A phenylalanine on a strand, beside a short helix with a leucine and a second phenylalanine of its own, marked the binding site on this IPExxxVDY family protein from a Bacteroidota bacterium. Charged residues ringed the patch, and the binder was a helical miniprotein of 70 residues. All structures here were computed, and each effect on binding is a judgment from the predicted interface, not a measurement.

Target sequence: MINHFTLDDLELEYPIIYGISTPLRHLKLGFEIERHPDFLVEFHEDIESYLGKSAHACYLIAYLDDNTQFLIIKNKGSKTLFYPRYKKVDYLLCAIGEEELNPEIIKIFTKLKGISICFALQKPQQKEILNFSQLQ

Starting binder: MDFKEWLLEKAKTLKQLKIAKNALIDEIKDELDELREEGASEEEQEEALAEPLDVLKAFREKIAEAKKQQ

The predicted pose of the binder on its target:
């Protein structure tokens, strides 16, 4: 059962969302990530944005060093952006659940071939938060 | 291994094959739109899309074969 998060949305403390800027298209991004021996990349079903009903391409990635998983979500969807405040961000790195991403993951991503920048984004505001709360 | 080999090995189930195929179609459309916006000739378009279209053909063949096994 999916719960509504209206009150929690006002006081929400989510794991930090990271943005990736890169010329790599989605499929080649997955390829380059899996060239790192500690990542296992899996195709994930598109994630539908809550507000815009926009379909967004997604990978589920395992970080084998600590046995955790996280998502990479394409910001540009079929209809809208997943995080509209950051229209120049190409992909979003999102923890699954309440745990922060391991900082080593961010360090690896900053060194991957073809990735221009990987950086922490500002916390989502009320109108964007429902897109991210569904990932919990 | 190279990108084409990786992609074809990564998508194994019918569901994964469909996801990868749809993503590839979307990327081909986006690339074609960008090439046309830049004023690329038809020859430049064909050259740029040759490999992605070849991969798309391979996915369509794999999907057709997987459906026969259902």
């Amino acid at each position: 059962m999916i719960n509504h998060f209206t009150l929690d949305d006002l006081e929400l403390e989510y794991p930090i969302i990271y943005g990736i800027s890169t010329p790599l298209r989605h499929l080649k991004l997955g390829f380059e990530i899996e060239r790192h021996p500690d990542f296992l990349v899996e195709f994930h079903e598109d994630i539908e944005s809550y507000l815009g009903k926009s379909a967004h391409a997604c990978y589920l990635i395992a970080y084998l060093d600590d046995n955790t998983q996280f998502l990479i979500i394409k910001n540009k969807g079929s209809k809208t952006l997943f995080y509209p405040r950051y229209k120049k961000v190409d992909y979003l790195l999102c923890a699954i659940g309440e745990e922060e991403l391991n900082p080593e993951i961010i360090k690896i991503f900053t060194k991957l071939k073809g990735i221009s920048i990987c950086f922490a984004l500002q916390k989502p505001q009320q109108k964007e938060i429902l897109n991210f709360s569904q990932l919990q | 291994m190279d990108f084409k080999e990786w992609l074809l090995e990564k998508a194994k189930t019918l569901k994964q094959l469909k996801i990868a195929k749809n993503a590839l179609i979307d990327e081909i459309k986006d690339e074609l739109d960008e090439l046309r916006e830049e004023g690329a000739s038809e020859e430049e378009q064909e050259e740029a899309l040759a490999e992605p279209l070849d991969v798309l053909k391979a996915f369509r063949e794999k999907i057709a074969e997987a459906k026969k096994q259902q």

Each variant was made from the best design up to that point, the parent sequence, and compared with it.

## W6Y

The binder's Trp6, on helix 1, lay against the target's Gly30, Phe31 and Val41, and both touched and hydrogen-bonded to its Glu34. The W6Y variant was predicted to bind less tightly than the parent sequence, and could not be placed reliably. Glycine leaves room on a helix surface, and tyrosine probably could not fill it while keeping the indole's hydrogen bond.

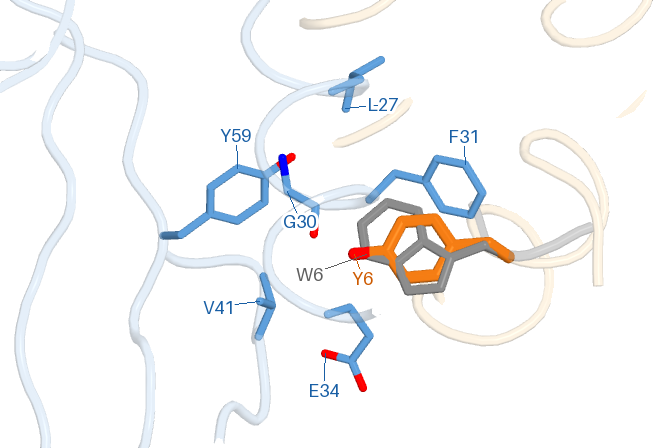
W6Y near target Leu27, Gly30, Phe31, Glu34, Val41 and Tyr59, with the old side chain gray, the new one orange and the target's residues blue. Dashes in these pictures mark polar contacts in a single prediction; a bond that most other predictions lack is treated as absent in the text.

## L7F

Next along the binder, Leu7 touched the target's Leu27 and Phe43. When L7F was introduced, predicted binding weakened. No dependable model of the complex emerged, but a rigid ring may have been too bulky between those side chains.

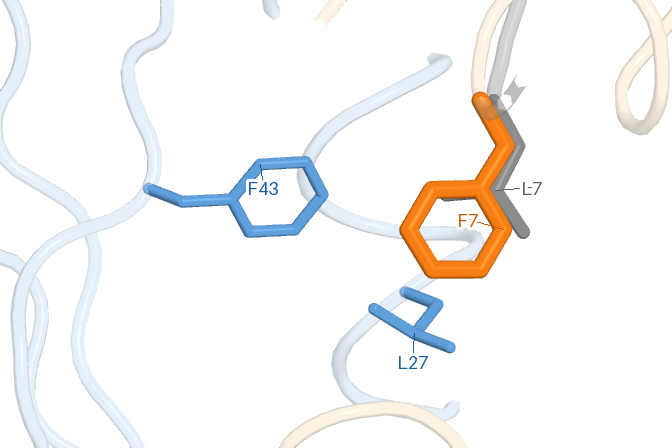
L7F with target Leu27 and Phe43.

## D2S

Asp2, ahead of the binder's first helix, only grazed the target's Phe31. Predicted binding with D2S held. Serine made the same marginal contact, suggesting that the charge here mattered little.

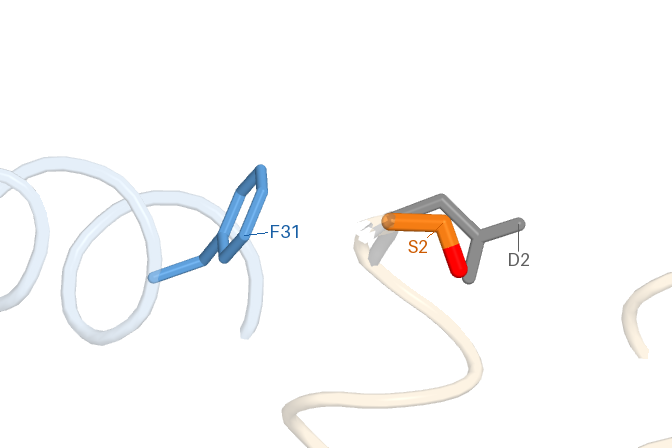
D2S beside target Phe31.

## W6M and E27N

Here W6M replaced the tryptophan over the target's Gly30 and Phe31. E27N, on helix 2, replaced a glutamate that touched target Arg25 and Leu27 and hydrogen-bonded to the backbone of His26 and Leu27. The computed outcome was a steep decline, with no trustworthy binding mode. Losing the indole seemed a likely cause, given W6Y, but the asparagine's share could not be separated.

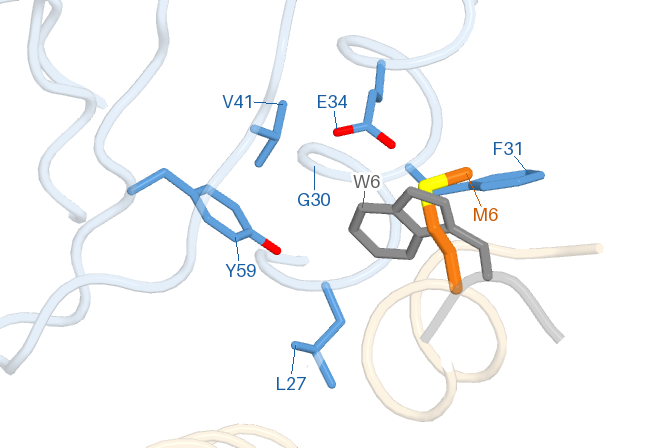
W6M, with the variant laid onto the earlier design's pose, near target Leu27, Gly30, Phe31, Glu34, Val41 and Tyr59.

## Q16T

Gln16, on the binder's second helix, had no lasting contact with the target. With Q16T in place, the binder matched the parent sequence in the prediction. Threonine made no steady contact either, and a new salt bridge from binder Lys10 to target Glu42 brought no evident benefit. The mutation was not kept.

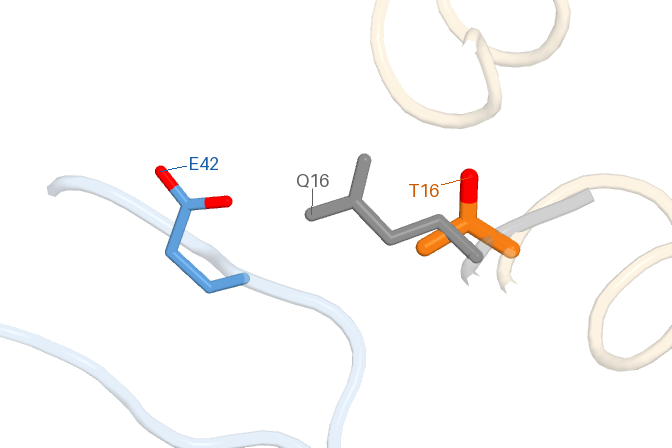
Q16T with target Glu42.

## D2T

D2T returned to the binder aspartate at the edge of the target's Phe31. This variant was expected to bind as well as the parent sequence. Threonine also just brushed the ring, and binder Ile19 lost contact with target Glu45 at no apparent cost. Position 2 looked peripheral.

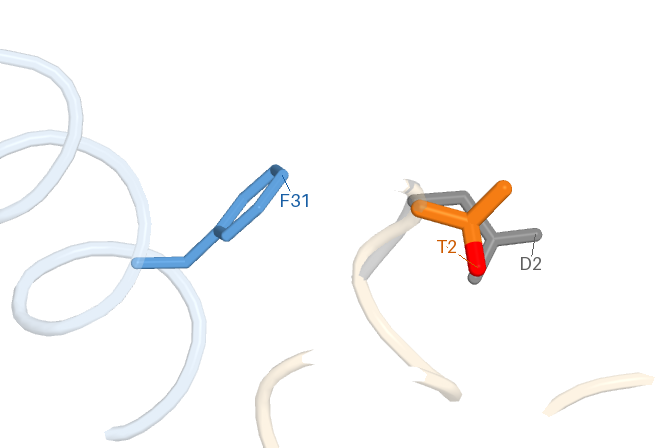
D2T beside target Phe31.

## F3R, D30E and E31L

The binder's Phe3, on helix 1, rested on the target's Leu27, Lys28 and Phe31. On helix 2, its Asp30 paired with target Lys74 and its Glu31 skimmed target Arg25. When F3R, D30E and E31L were introduced together, predicted binding was greatly weakened and the binder's position became uncertain. Arginine on a hydrophobic patch beside a lysine was a plausible culprit, although no mutation was isolated.

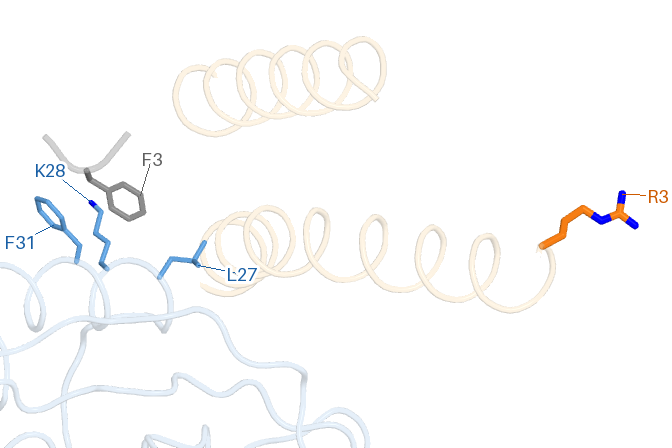
F3R, with the variant laid onto the earlier design's pose, near target Leu27, Lys28 and Phe31.

## F3Y, L24A and D30E

F3Y added a hydroxyl to that same ring, L24A shortened a helix 2 leucine touching the target's Leu27, and D30E lengthened the partner of target Lys74. Predicted binding improved greatly, and this variant became the parent sequence.

Tyr3 kept the phenylalanine's contacts, Ala24 scarcely reached target Leu27, and Glu30 bridged to both Arg25 and Lys74. The binder's Glu31 and Glu51 gained salt bridges to target Arg25 and Lys28, respectively, while its Leu7 left Phe43. The smaller alanine and longer acid may have let the binder settle closer to the basic rim, but the credit belonged to the set.

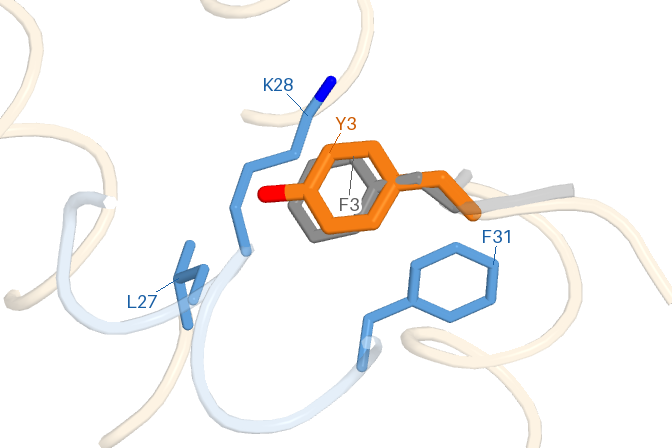
F3Y with target Leu27, Lys28 and Phe31.

## E27V

The binder's Glu27 now touched target Arg25, His26 and Leu27, still hydrogen-bonding to the backbone of the latter pair. It was changed by E27V, and the computed outcome was essentially no change. Valine touched Arg25 and Leu27 without those bonds, and binder Glu31 no longer lay against Arg25. Perhaps nonpolar contact made up for hydrogen bonds that a long, flexible glutamate had held at some cost. The parent sequence stayed.

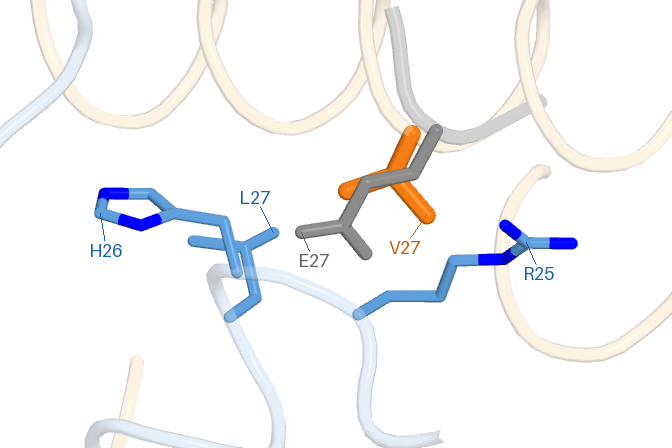
E27V with target Arg25, His26 and Leu27.

## K10D

Lys10, on the binder's first helix, lay along the target's Phe43 and Glu34, forming a salt bridge with that glutamate and a hydrogen bond to the Val41 backbone. With K10D in place, the binder fell far short of the parent sequence in the prediction and found no convincing position. Aspartate presumably lacked the reach and the hydrogen-bond donor, and brought a negative charge toward target Glu34.

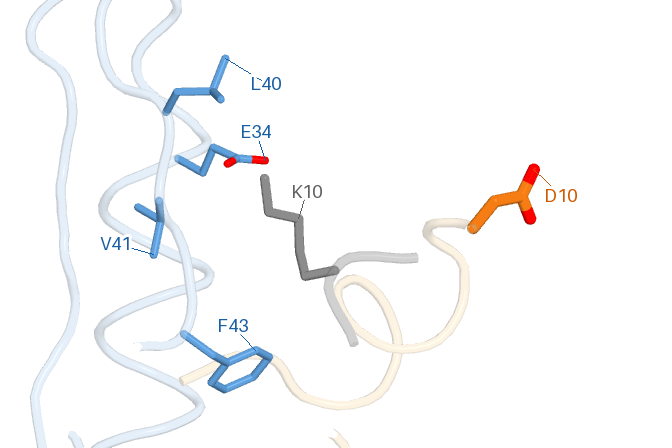
K10D, with the variant laid onto the earlier design's pose, near target Glu34, Leu40, Val41 and Phe43.

## Y3W

The binder's Tyr3 covered the target's Leu27, Lys28 and Phe31. The Y3W variant was predicted to bind far less tightly than the parent sequence. Its placement was unreliable, so I could only infer that a site accepting phenylalanine and tyrosine did not suit the wider indole.

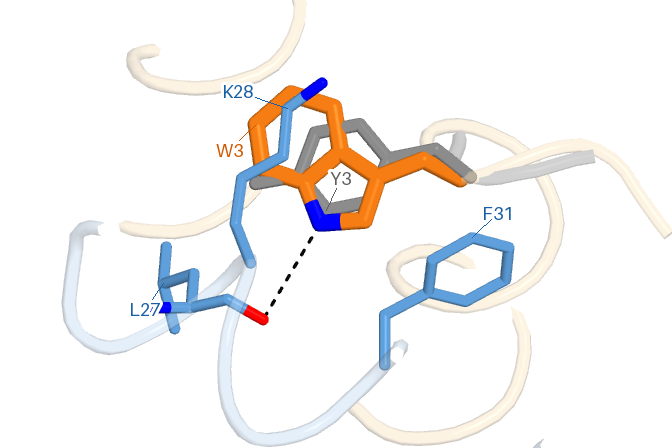
Y3W with target Leu27, Lys28 and Phe31.

## K15Y, I19A and A23M

Along the binder's second helix, Lys15 formed a salt bridge with target Glu45, Ile19 touched Phe43 and Glu45, and Ala23 touched Leu27. When K15Y, I19A and A23M were introduced, modelled binding was left essentially unchanged, and none was carried forward.

Tyr15 lay against target His44 and Glu45 and hydrogen-bonded to their backbone. Ala19 only brushed Phe43 and His44, while Met23 reached His26, Leu27, Phe43, Ala57 and Tyr59. The methionine's added contacts may have offset the loss of the isoleucine and the lysine's charge.

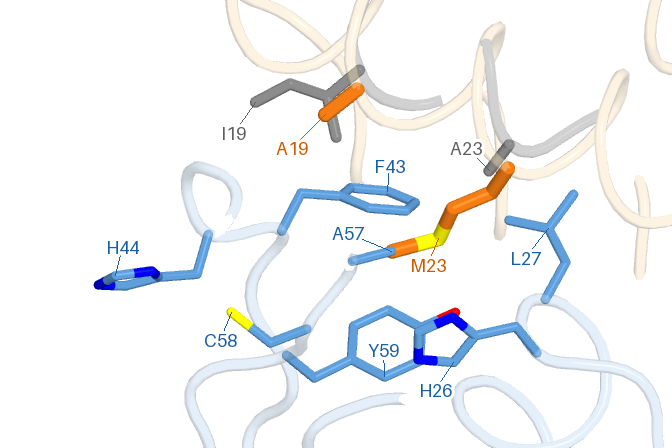
A23M and I19A with target His26, Leu27, Phe43, His44, Ala57, Cys58 and Tyr59.

## E27D

E27D shortened the binder glutamate that lay against target Arg25, His26 and Leu27 and bonded to the backbone there. Predicted binding improved greatly, making this the new parent sequence.

Asp27 kept the hydrogen bonds to His26 and Leu27 and still touched Arg25 and His26, though binder Glu30 lost its bridge to Arg25. The gain thus came without new contacts. Backbone amides at the start of a helix welcome a carboxylate, and aspartate probably capped this target helix with less strain or lost flexibility. That would also fit glutamate having done no better than valine.

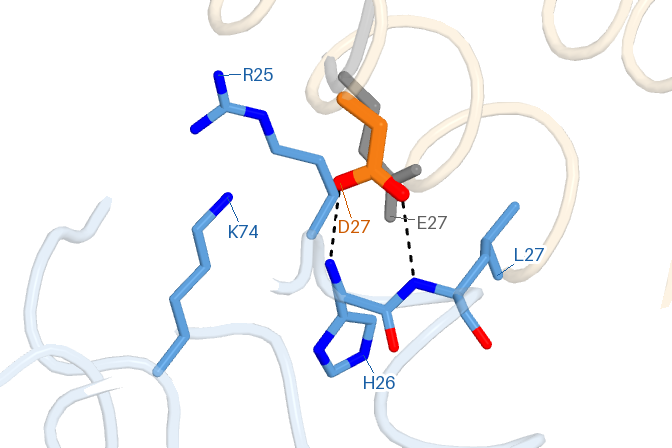
E27D with target Arg25, His26, Leu27 and Lys74.

## L7I and K15E

The binder's Leu7 by now touched only target Leu27, and its Lys15 still paired with target Glu45. They were changed by L7I and K15E, and the computed outcome was a decline. Ile7 reached both Leu27 and Phe43, but Glu15 put like charges close together at Glu45. Repulsion was the simpler explanation, though a cost from the branched isoleucine remained possible.

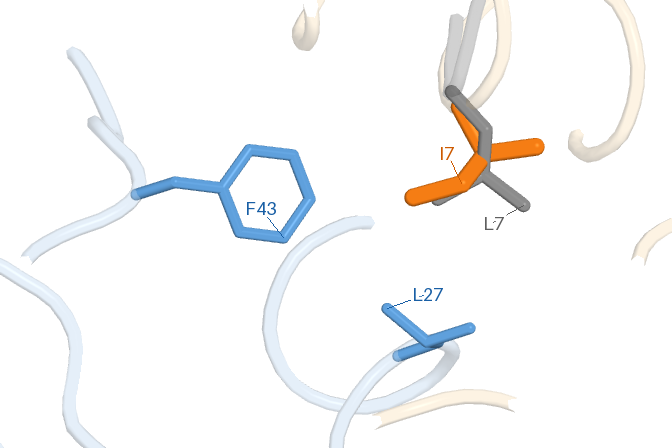
L7I with target Leu27 and Phe43.

## K15R, A20L and E30Y

On the binder's second helix, Lys15 paired with target Glu45, Ala20 sat against Phe43, and Glu30 paired with Lys74. With K15R, A20L and E30Y in place, the binder was predicted to underperform the parent sequence by a wide margin.

Arg15 kept its salt bridge and Leu20 still touched Phe43, but Tyr30 hardly reached Lys74. Binder Trp6 and Leu7 gained contact with Phe43 as Ala11 lost it, and Lys10 no longer lay against target Glu34. Crowding by the leucine, the lost charge pair, or both could have been responsible.

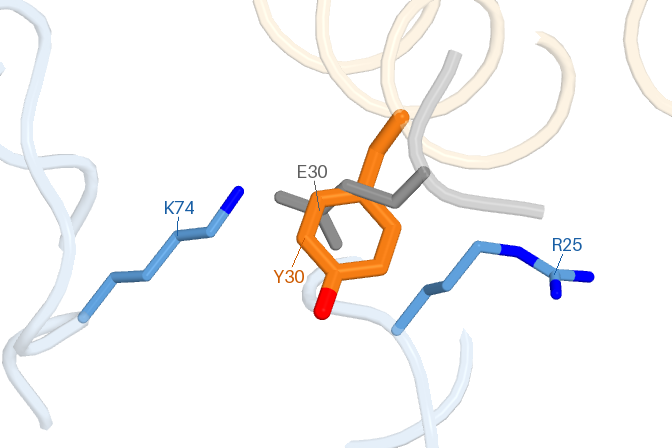
E30Y with target Arg25 and Lys74.

## Q16T and K68R

Neither the binder's Gln16 nor its Lys68, on helix 3, contacted the target steadily. The variant with Q16T and K68R was expected to bind more tightly than the parent sequence, and both mutations were kept. Thr16 now touched target Phe43, while Arg68 still made no lasting contact. The threonine offered a plausible explanation, but it had been neutral alone in the starting design, so the gain may have depended on the intervening mutations or on K68R.

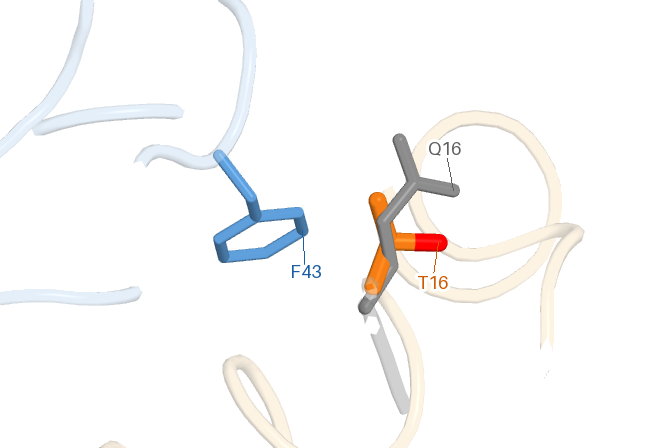
Q16T with target Phe43.

## What the target wants

The last variant was the best overall, carrying F3Y, Q16T, L24A, E27D, D30E and K68R. Its interface was modelled with confidence, and its predicted binding was far better than at the start.

Final binder: MDYKEWLLEKAKTLKTLKIAKNAAIDDIKEELDELREEGASEEEQEEALAEPLDVLKAFREKIAEAKRQQ

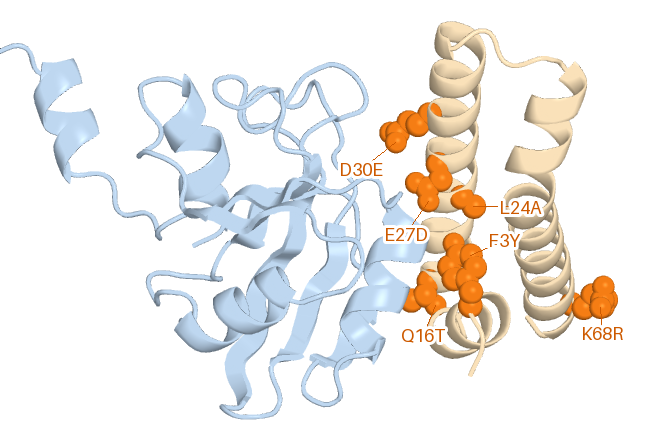
The whole final complex, with the target pale blue, the binder pale orange and the side chains that differ from the start as orange spheres.

The predictions favored a closely fitted hydrophobic center. On the binder's first helix, that meant tyrosine or phenylalanine at position 3 against target Leu27 and Phe31, tryptophan at 6 over Gly30, and leucine at 7. The binder's Ala11, Thr16, Ile19 and Ala20 surrounded target Phe43, with Ala23 against Leu27.

Around that center, they favored complementary polar groups. The binder's Lys10 served target Glu34, Glu42 and the Val41 backbone, and its Lys15 met Glu45. Acids at binder positions 30, 31, 34 and 51 faced target Lys74, Arg25 and Lys28. The clearest single gain was aspartate at binder position 27, bonded to the backbone of target His26 and Leu27.

They disfavored tryptophan at binder position 3, tyrosine at 6, phenylalanine at 7 and aspartate at 10. Arginine at 3, methionine at 6, glutamate at 15, leucine at 20 and tyrosine at 30 were suspect, but appeared only in combinations. Position 2 tolerated small polar residues, and elsewhere extra contacts alone did not ensure better predicted binding.